Side-chain changes in a nanobody against a PX domain-containing protein

The target was a PX domain-containing protein from Bilateria: MATKAKQDKIWFFDVTDPQLHPNGFTIYRVTCKVFMINSPESLTETVVWKRYNDFKQLFKAMFSLHRALHRRDKFPEFAKPKVFGIFEESVIEERRQSALRLLRFISEQPHLSNSNVLRKFLEVVLYF

The starting nanobody, numbered sequentially along its chain, was: QVQLVESGGGLVQAGGSLRLSCAASGSISDILLQGWYRQAPGKERELVAAITSEGITNYADSVKGRFTISRDNAKNTVYLQMNSLKPEDTAVYYCNFETVSFRGGSIGLNEYWGKGTPVTVSS

In silico complex, binder last:
């Protein structure tokens, strides 16, 4: 019998504003709103900036958690790595959509949203 | 080099109990998952129990209610309490740790396996 993670928070994510970083990669604005399910006044908002590799590593860690707990929900596919064309608008948009799908899936799964992985992913990082 | 060391296996009569332990030798990153797997002769390795760093557990249907996985954060150790043992629990039991590292917002994953500890449950 699996111990089910308790849902005690509501999470909302958005991934917007792709921009070219001076070091030659695209960064995306991740907006996270979260509140305790029984206390809507606890709402907090966090904004962090992330790149494709950050989302890819998040995907790998969350997939490992999900698979280990034998969850029935299908895990979303994530945008595959590319060597060429990484600055094309279609690639940037595909990666933005993949990141958003991943974060929304995480928000729906208490065993993922309560993880130390998500918490660390949302810690503020100065991208320079 | 990190190695996982299992202990607590052996021979036990049906209905008996064993407690398996698995500890990491050396310095280890933040733990994401710890688990126990088993492989019986002629069968594929199967998950027995898993526990996350947040305490969420999962068990194979065949062991639910009889086995309990637990962890000791201070010692990076995972345990498997095995009660009401049956002959079909006879297998080599392996522990598995998955760890995550965080460096400047980047996530790294590592996986470690123990060498296994045999458990025999006699009729």
């Amino acid at each position: 019998m699996a111990t089910k993670a308790k849902q005690d928070k509501i999470w909302f994510f958005d991934v917007t504003d792709p921009q070219l970083h001076p070091n030659g990669f695209t960064i995306y604005r991740v907006t996270c709103k979260v509140f305790m399910i029984n206390s809507p006044e606890s709402l907090t908002e966090t904004v962090v900036w992330k790149r494709y590799n950050d989302f890819k590593q998040l995907f790998k860690a969350m997939f490992s958690l999900h698979r280990a707990l034998h969850r029935r929900d299908k895990f979303p596919e994530f945008a595959k790595p590319k060597v060429f064309g990484i600055f094309e608008e279609s690639v940037i948009e595909e990666r933005r959509q993949s990141a958003l799908r991943l974060l929304r899936f995480i928000s729906e799964q208490p065993h993922l949203s309560n993880s130390n992985v998500l918490r660390k992913f949302l810690e503020v990082v100065l991208y320079f | 080099q990190v190695q996982l060391v299992e202990s607590g296996g052996g021979l036990v009569q049906a209905g008996g109990s064993l407690r398996l332990s698995c500890a990491a030798s050396g310095s280890i990153s933040d733990i994401l998952l710890q688990g126990w797997y088993r492989q019986a002769p002629g069968k594929e390795r199967e998950l027995v129990a898993a526990i996350t760093s947040e305490g969420i557990t999962n068990y194979a249907d065949s062991v639910k209610g009889r086995f309990t996985i637990s962890r000791d954060n201070a010692k990076n150790t995972v345990y498997l309490q095995m009660n009401s043992l049956k002959p079909e629990d006879t297998a080599v039991y392996y522990c598995n740790f998955e760890t995550v590292s965080f460096r400047g917002g980047s996530i790294g994953l590592n996986e470690y396996w123990g060498k296994g500890t045999p458990v025999t449950v006699s009729s």

All structures and binding effects here were computed, not measured.

The first variant changed the binder's Leu32 to Phe in CDR1 and Glu54 to Tyr in CDR2, and versus the starting design it was predicted to bind worse. Leu32 had rested against the target's Leu65 and Val117, while Glu54 only grazed Asn114, Ser115 and Asn116. The variant could not be placed reliably, so neither ring could be singled out as the cause. Both changes were dropped.

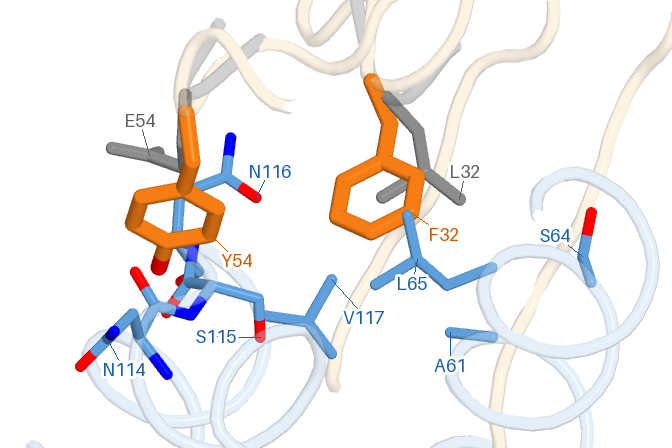
Leu32 to Phe and Glu54 to Tyr, overlaid on the earlier pose near target Leu65, Asn116 and Val117, with old side chains gray, new ones orange and target residues blue. These views use one predicted model apiece and draw its polar contacts as dashes; some don't hold up in repeat predictions, and the text doesn't count them.

With Asn58 to Ser in CDR2, the modelled interaction gained strength over the starting design. Asn had hydrogen bonded to the backbone of target Ala68. Ser kept that bond and added one to the backbone of Leu69, though it lost contact with Ala2. Its short hydroxyl-bearing side chain probably fitted this helix end more closely. This became the best design so far.

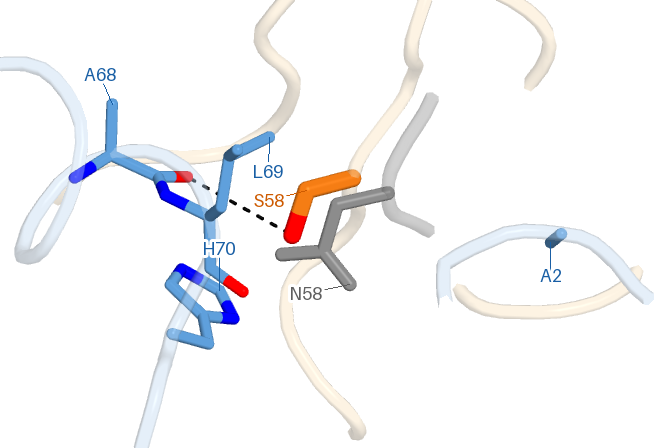
Asn58 to Ser beside target Ala2, Ala68, Leu69 and His70.

Relative to that design, Ile56 to Leu in CDR2 was predicted to bind better. Ile had been touching only target Leu69, whereas Leu also reached Thr3, Ala5 and His111. The two are the same size, so moving the branch outward presumably filled the space better. The change was kept.

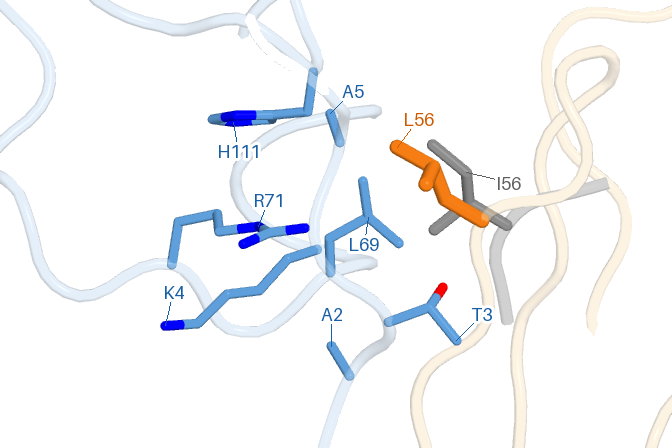
Ile56 to Leu among target Thr3, Ala5, Leu69 and His111.

For Thr52 to Leu in CDR2, the call was that predicted binding went down. Both residues lay against target Leu65 and Leu69. The binder gained contacts with Ala68 and His70, but lost its hold on Val117 and a backbone hydrogen bond to Asn116. The longer side chain may have nudged it away from that edge, and Thr stayed.

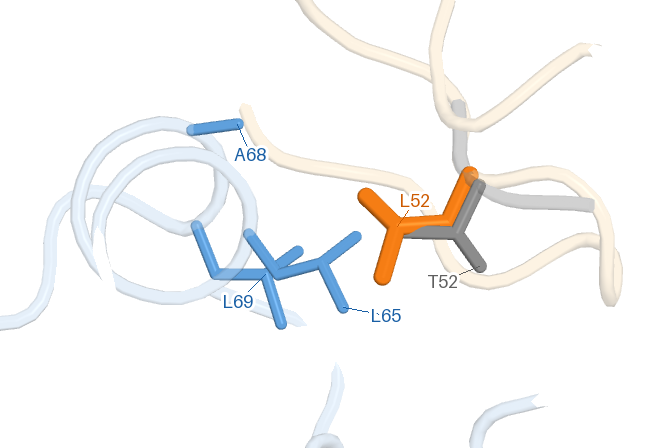
Thr52 to Leu facing target Leu65, Ala68 and Leu69.

The binder with Leu56 to Phe was expected to hold the target less tightly than the best design so far. The ring retained target Ala5, Leu69 and His111 and traded Thr3 for Pro110. Next door, binder Thr57 lost a hydrogen bond to Thr3, suggesting that the extra bulk disturbed the target's N-terminal segment. Leu was retained.

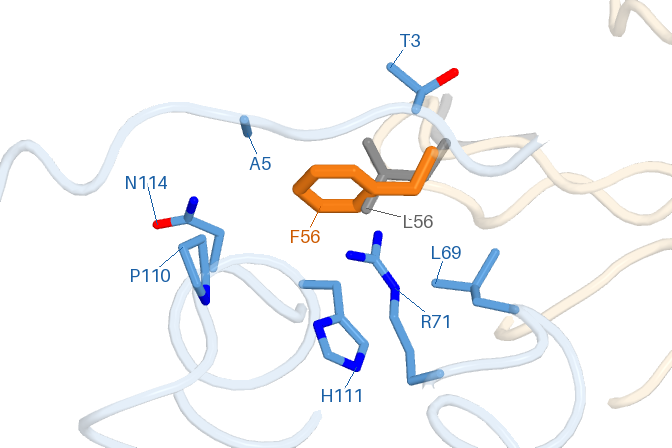
Leu56 to Phe near target Thr3, Ala5, Leu69, Pro110 and His111.

Versus the best design so far, Leu33 to Val in CDR1 together with Tyr59 to Gln in CDR2 was predicted to bind better. Leu had contacted target Ala68, and the more compact Val met both Ala68 and Leu65. Tyr had only brushed Met1 and His70, while Gln formed a main-chain hydrogen bond with Met1. Elsewhere, some contacts were lost at Asn116 and Val117 and others gained at Ala68 and His70. Neither change was tested alone, so the credit belonged to the pair, and both were carried forward.

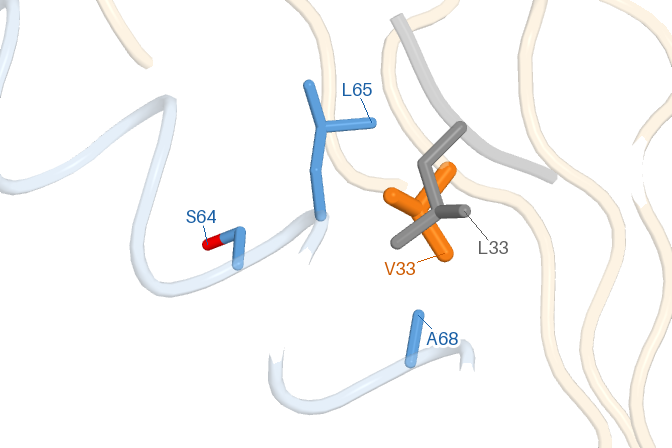
Leu33 to Val beside target Ser64, Leu65 and Ala68.

With Leu109 to Gln in CDR3, the predicted interaction grew stronger than that of the best design so far. Leu had leaned on target Lys60 and Ala61. Gln still touched Ala61 and hydrogen bonded to its backbone and to Ser64, while binder Ile107 gained a backbone bond to Gln57. An amide likely suited this partly polar helix face better than a plain hydrocarbon. Gln was kept.

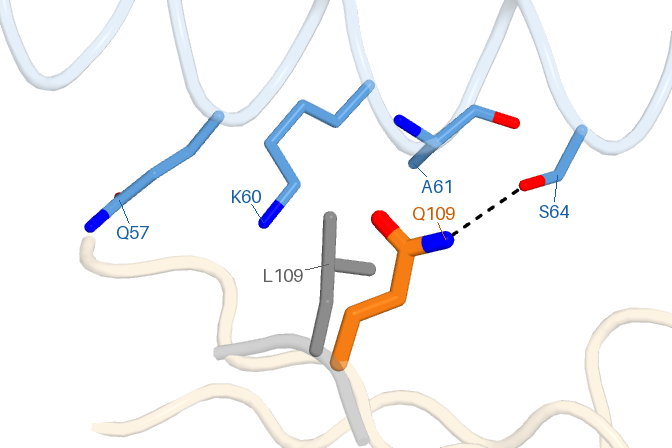
Leu109 to Gln along target Gln57, Lys60, Ala61 and Ser64.

Relative to the best design so far, Thr57 to Phe in CDR2 was predicted to bind about the same. The hydrogen bonds to target Thr3 survived, and the ring added some packing there. Those bonds used the binder's backbone, which probably explained the tolerance. Thr stayed.

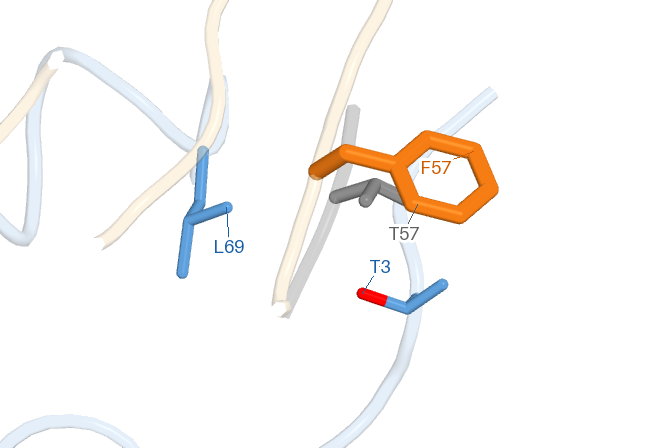
Thr57 to Phe near target Thr3 and Leu69.

The computed call for Gly104 to Met in CDR3 was that binding stayed roughly flat. Both residues merely skimmed target Val125, so the added side chain apparently found nothing to grip. It was not adopted.

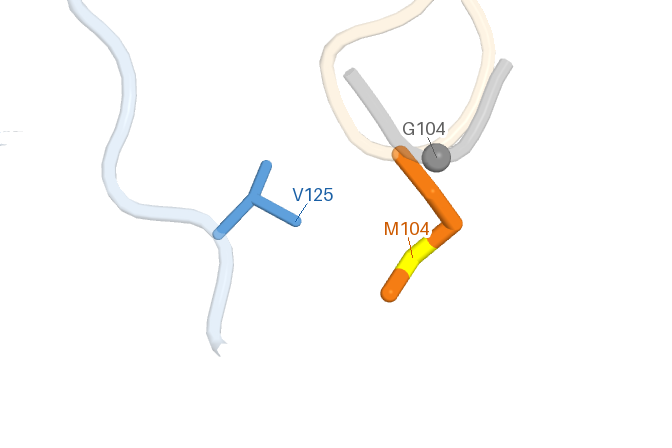
Gly104 to Met near target Val125.

The binder with Ser58 to Pro was expected to bind far less tightly than the best design so far. Ser had touched target Ala2 and Leu69 and hydrogen bonded to the Ala68 backbone. Pro only rested on Ala68, and the binder took up a different pose. Pro cannot donate a hydrogen bond and also constrains the backbone, and either could have mattered. It was discarded.

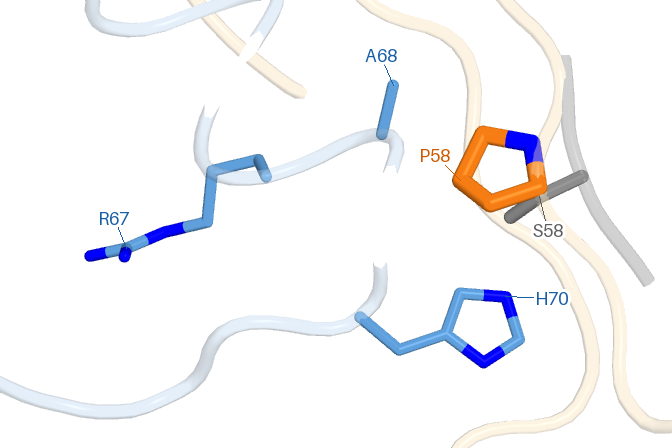
Ser58 to Pro near target Arg67, Ala68 and His70, with the earlier binder overlaid on the variant's pose.

Versus the best design so far, Ser101 to Thr in CDR3 was predicted to bind about equally well. Neither residue made lasting contact with the target, so the extra methyl group presumably had little to affect. Ser stayed.

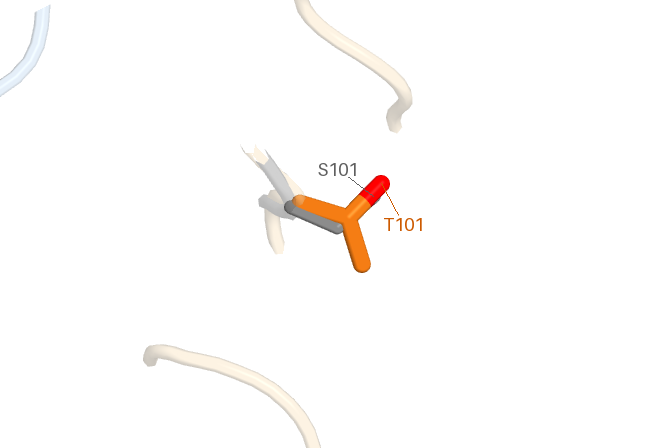
Ser101 to Thr, with no target residue close enough to show.

With Leu56 to Ala, the modelled interaction lost a great deal of strength against the best design so far. Ala made no stable contact where Leu had bridged target Ala5, Leu69 and His111. The pose shifted, binder Glu54 let go of Ser115 and Asn116, and Thr57 lost its main-chain pairing with Thr3. Leu56 seemed to anchor the surrounding loop, with Ala too small, Phe too bulky and Ile less well shaped. Leu remained.

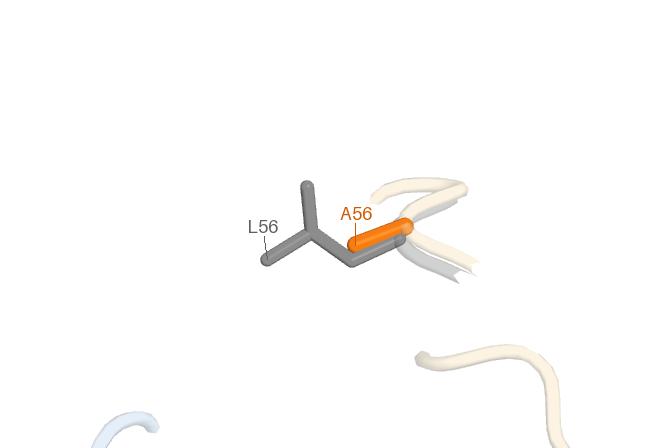
Leu56 to Ala, with the earlier binder overlaid on the variant's pose and no target residue close enough to show.

Relative to the best design so far, Arg103 to Phe in CDR3 was predicted to bind much the same. Neither side chain engaged the target consistently, which probably explained why trading a charge for a ring mattered so little. Arg stayed.

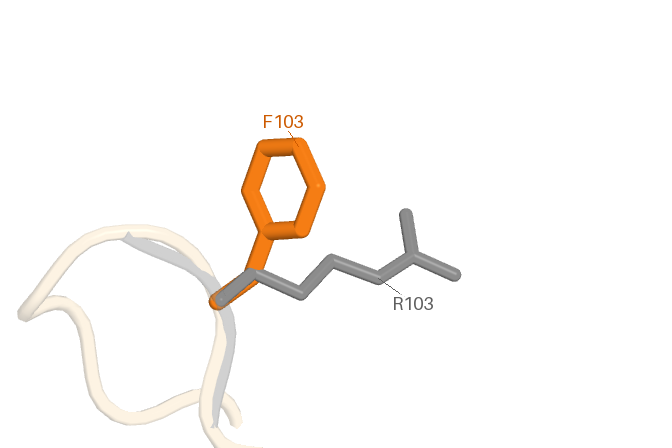
Arg103 to Phe, with no target residue near enough to draw.

For Leu32 to Ser in CDR1, predicted binding went sharply down. Leu had been sitting against target Ala61 and Leu65, whereas Ser only grazed Leu65, Asn116 and Val117. Binder Val33 also lost its packing, and Gln59 its bond to Met1. New contacts, including a salt bridge from binder Asp30 to target Lys120, apparently could not replace the hydrophobic fit. The change was dropped.

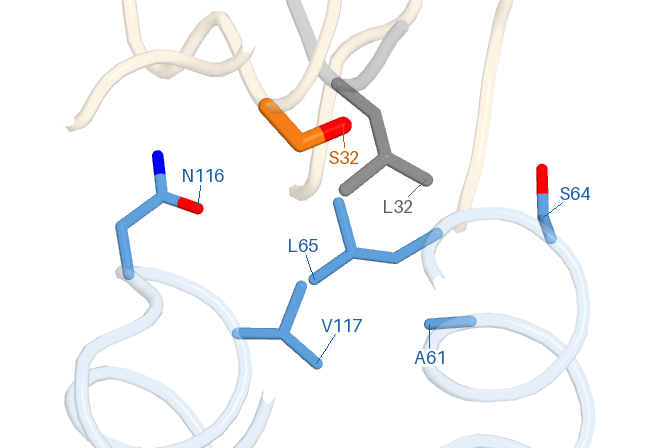
Leu32 to Ser near target Ala61, Leu65, Asn116 and Val117.

The binder with Ser58 to Ala was expected to bind much more weakly than the best design so far. No dependable pose emerged, so there were no new contacts to read. Ala lacks only Ser's hydroxyl, which suggested that the hydrogen bond to the target's Ala68 backbone was important. That fitted Asn being workable here and Pro faring poorly. Ser was retained.

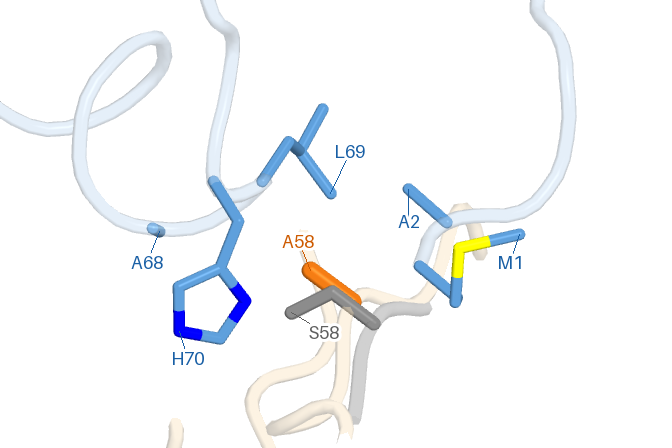
Ser58 to Ala, overlaid on the earlier pose near target Ala2, Ala68 and Leu69.

Versus the best design so far, Val100 to Tyr in CDR3 was predicted to bind far worse. Val had made only glancing contact with target Ala61, and the variant could not be positioned with confidence. The ring may have lacked room, but the contacts did not establish that. Val stayed.

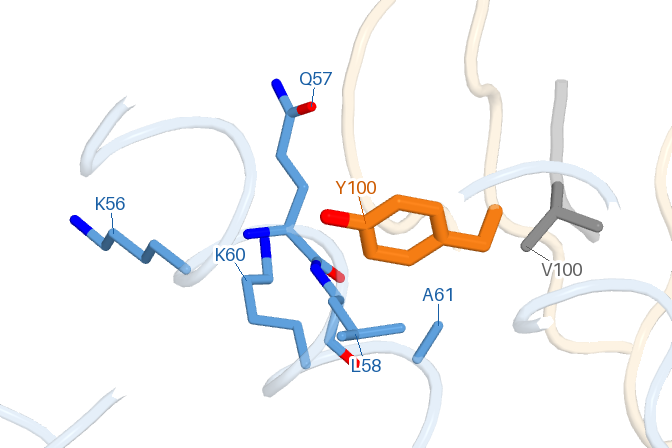
Val100 to Tyr, overlaid on the earlier pose near target Gln57, Lys60 and Ala61.

The best design overall carried Leu33 to Val, Ile56 to Leu, Asn58 to Ser, Tyr59 to Gln and Leu109 to Gln. It was predicted to bind far better than the start, with a confidently modelled interface.

Its sequence was: QVQLVESGGGLVQAGGSLRLSCAASGSISDILVQGWYRQAPGKERELVAAITSEGLTSQADSVKGRFTISRDNAKNTVYLQMNSLKPEDTAVYYCNFETVSFRGGSIGQNEYWGKGTPVTVSS

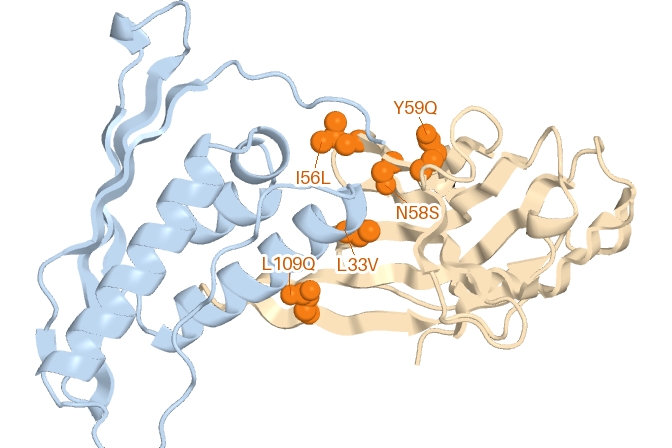
The final complex, with the target pale blue, the binder pale orange and the changed side chains as orange spheres.

For this target, the predictions favored snug, modestly sized side chains over the hydrophobic patch formed by Ala61, Leu65, Ala68 and Leu69. On the binder, that meant Leu32, Thr52 and especially Leu56, which also reached target Ala5 and His111. Val33 belonged to this group, though it was only tested together with Gln59.

Around that patch, they favored well-placed hydrogen bonds: binder Ser58 to the target's Ala68 backbone, Gln109 to Ala61 and Ser64, and the main chain at 57 and 59 to Thr3 and Met1. Binder Glu98, Phe102 and Ile107 also made contacts but were never varied. Positions 57, 101, 103 and 104 each tolerated the one substitution tried, without a predicted gain. The changes to avoid were shrinking Leu32 or Leu56, removing the hydrogen-bond donor at 58, and adding bulk at 52, 56 or 100.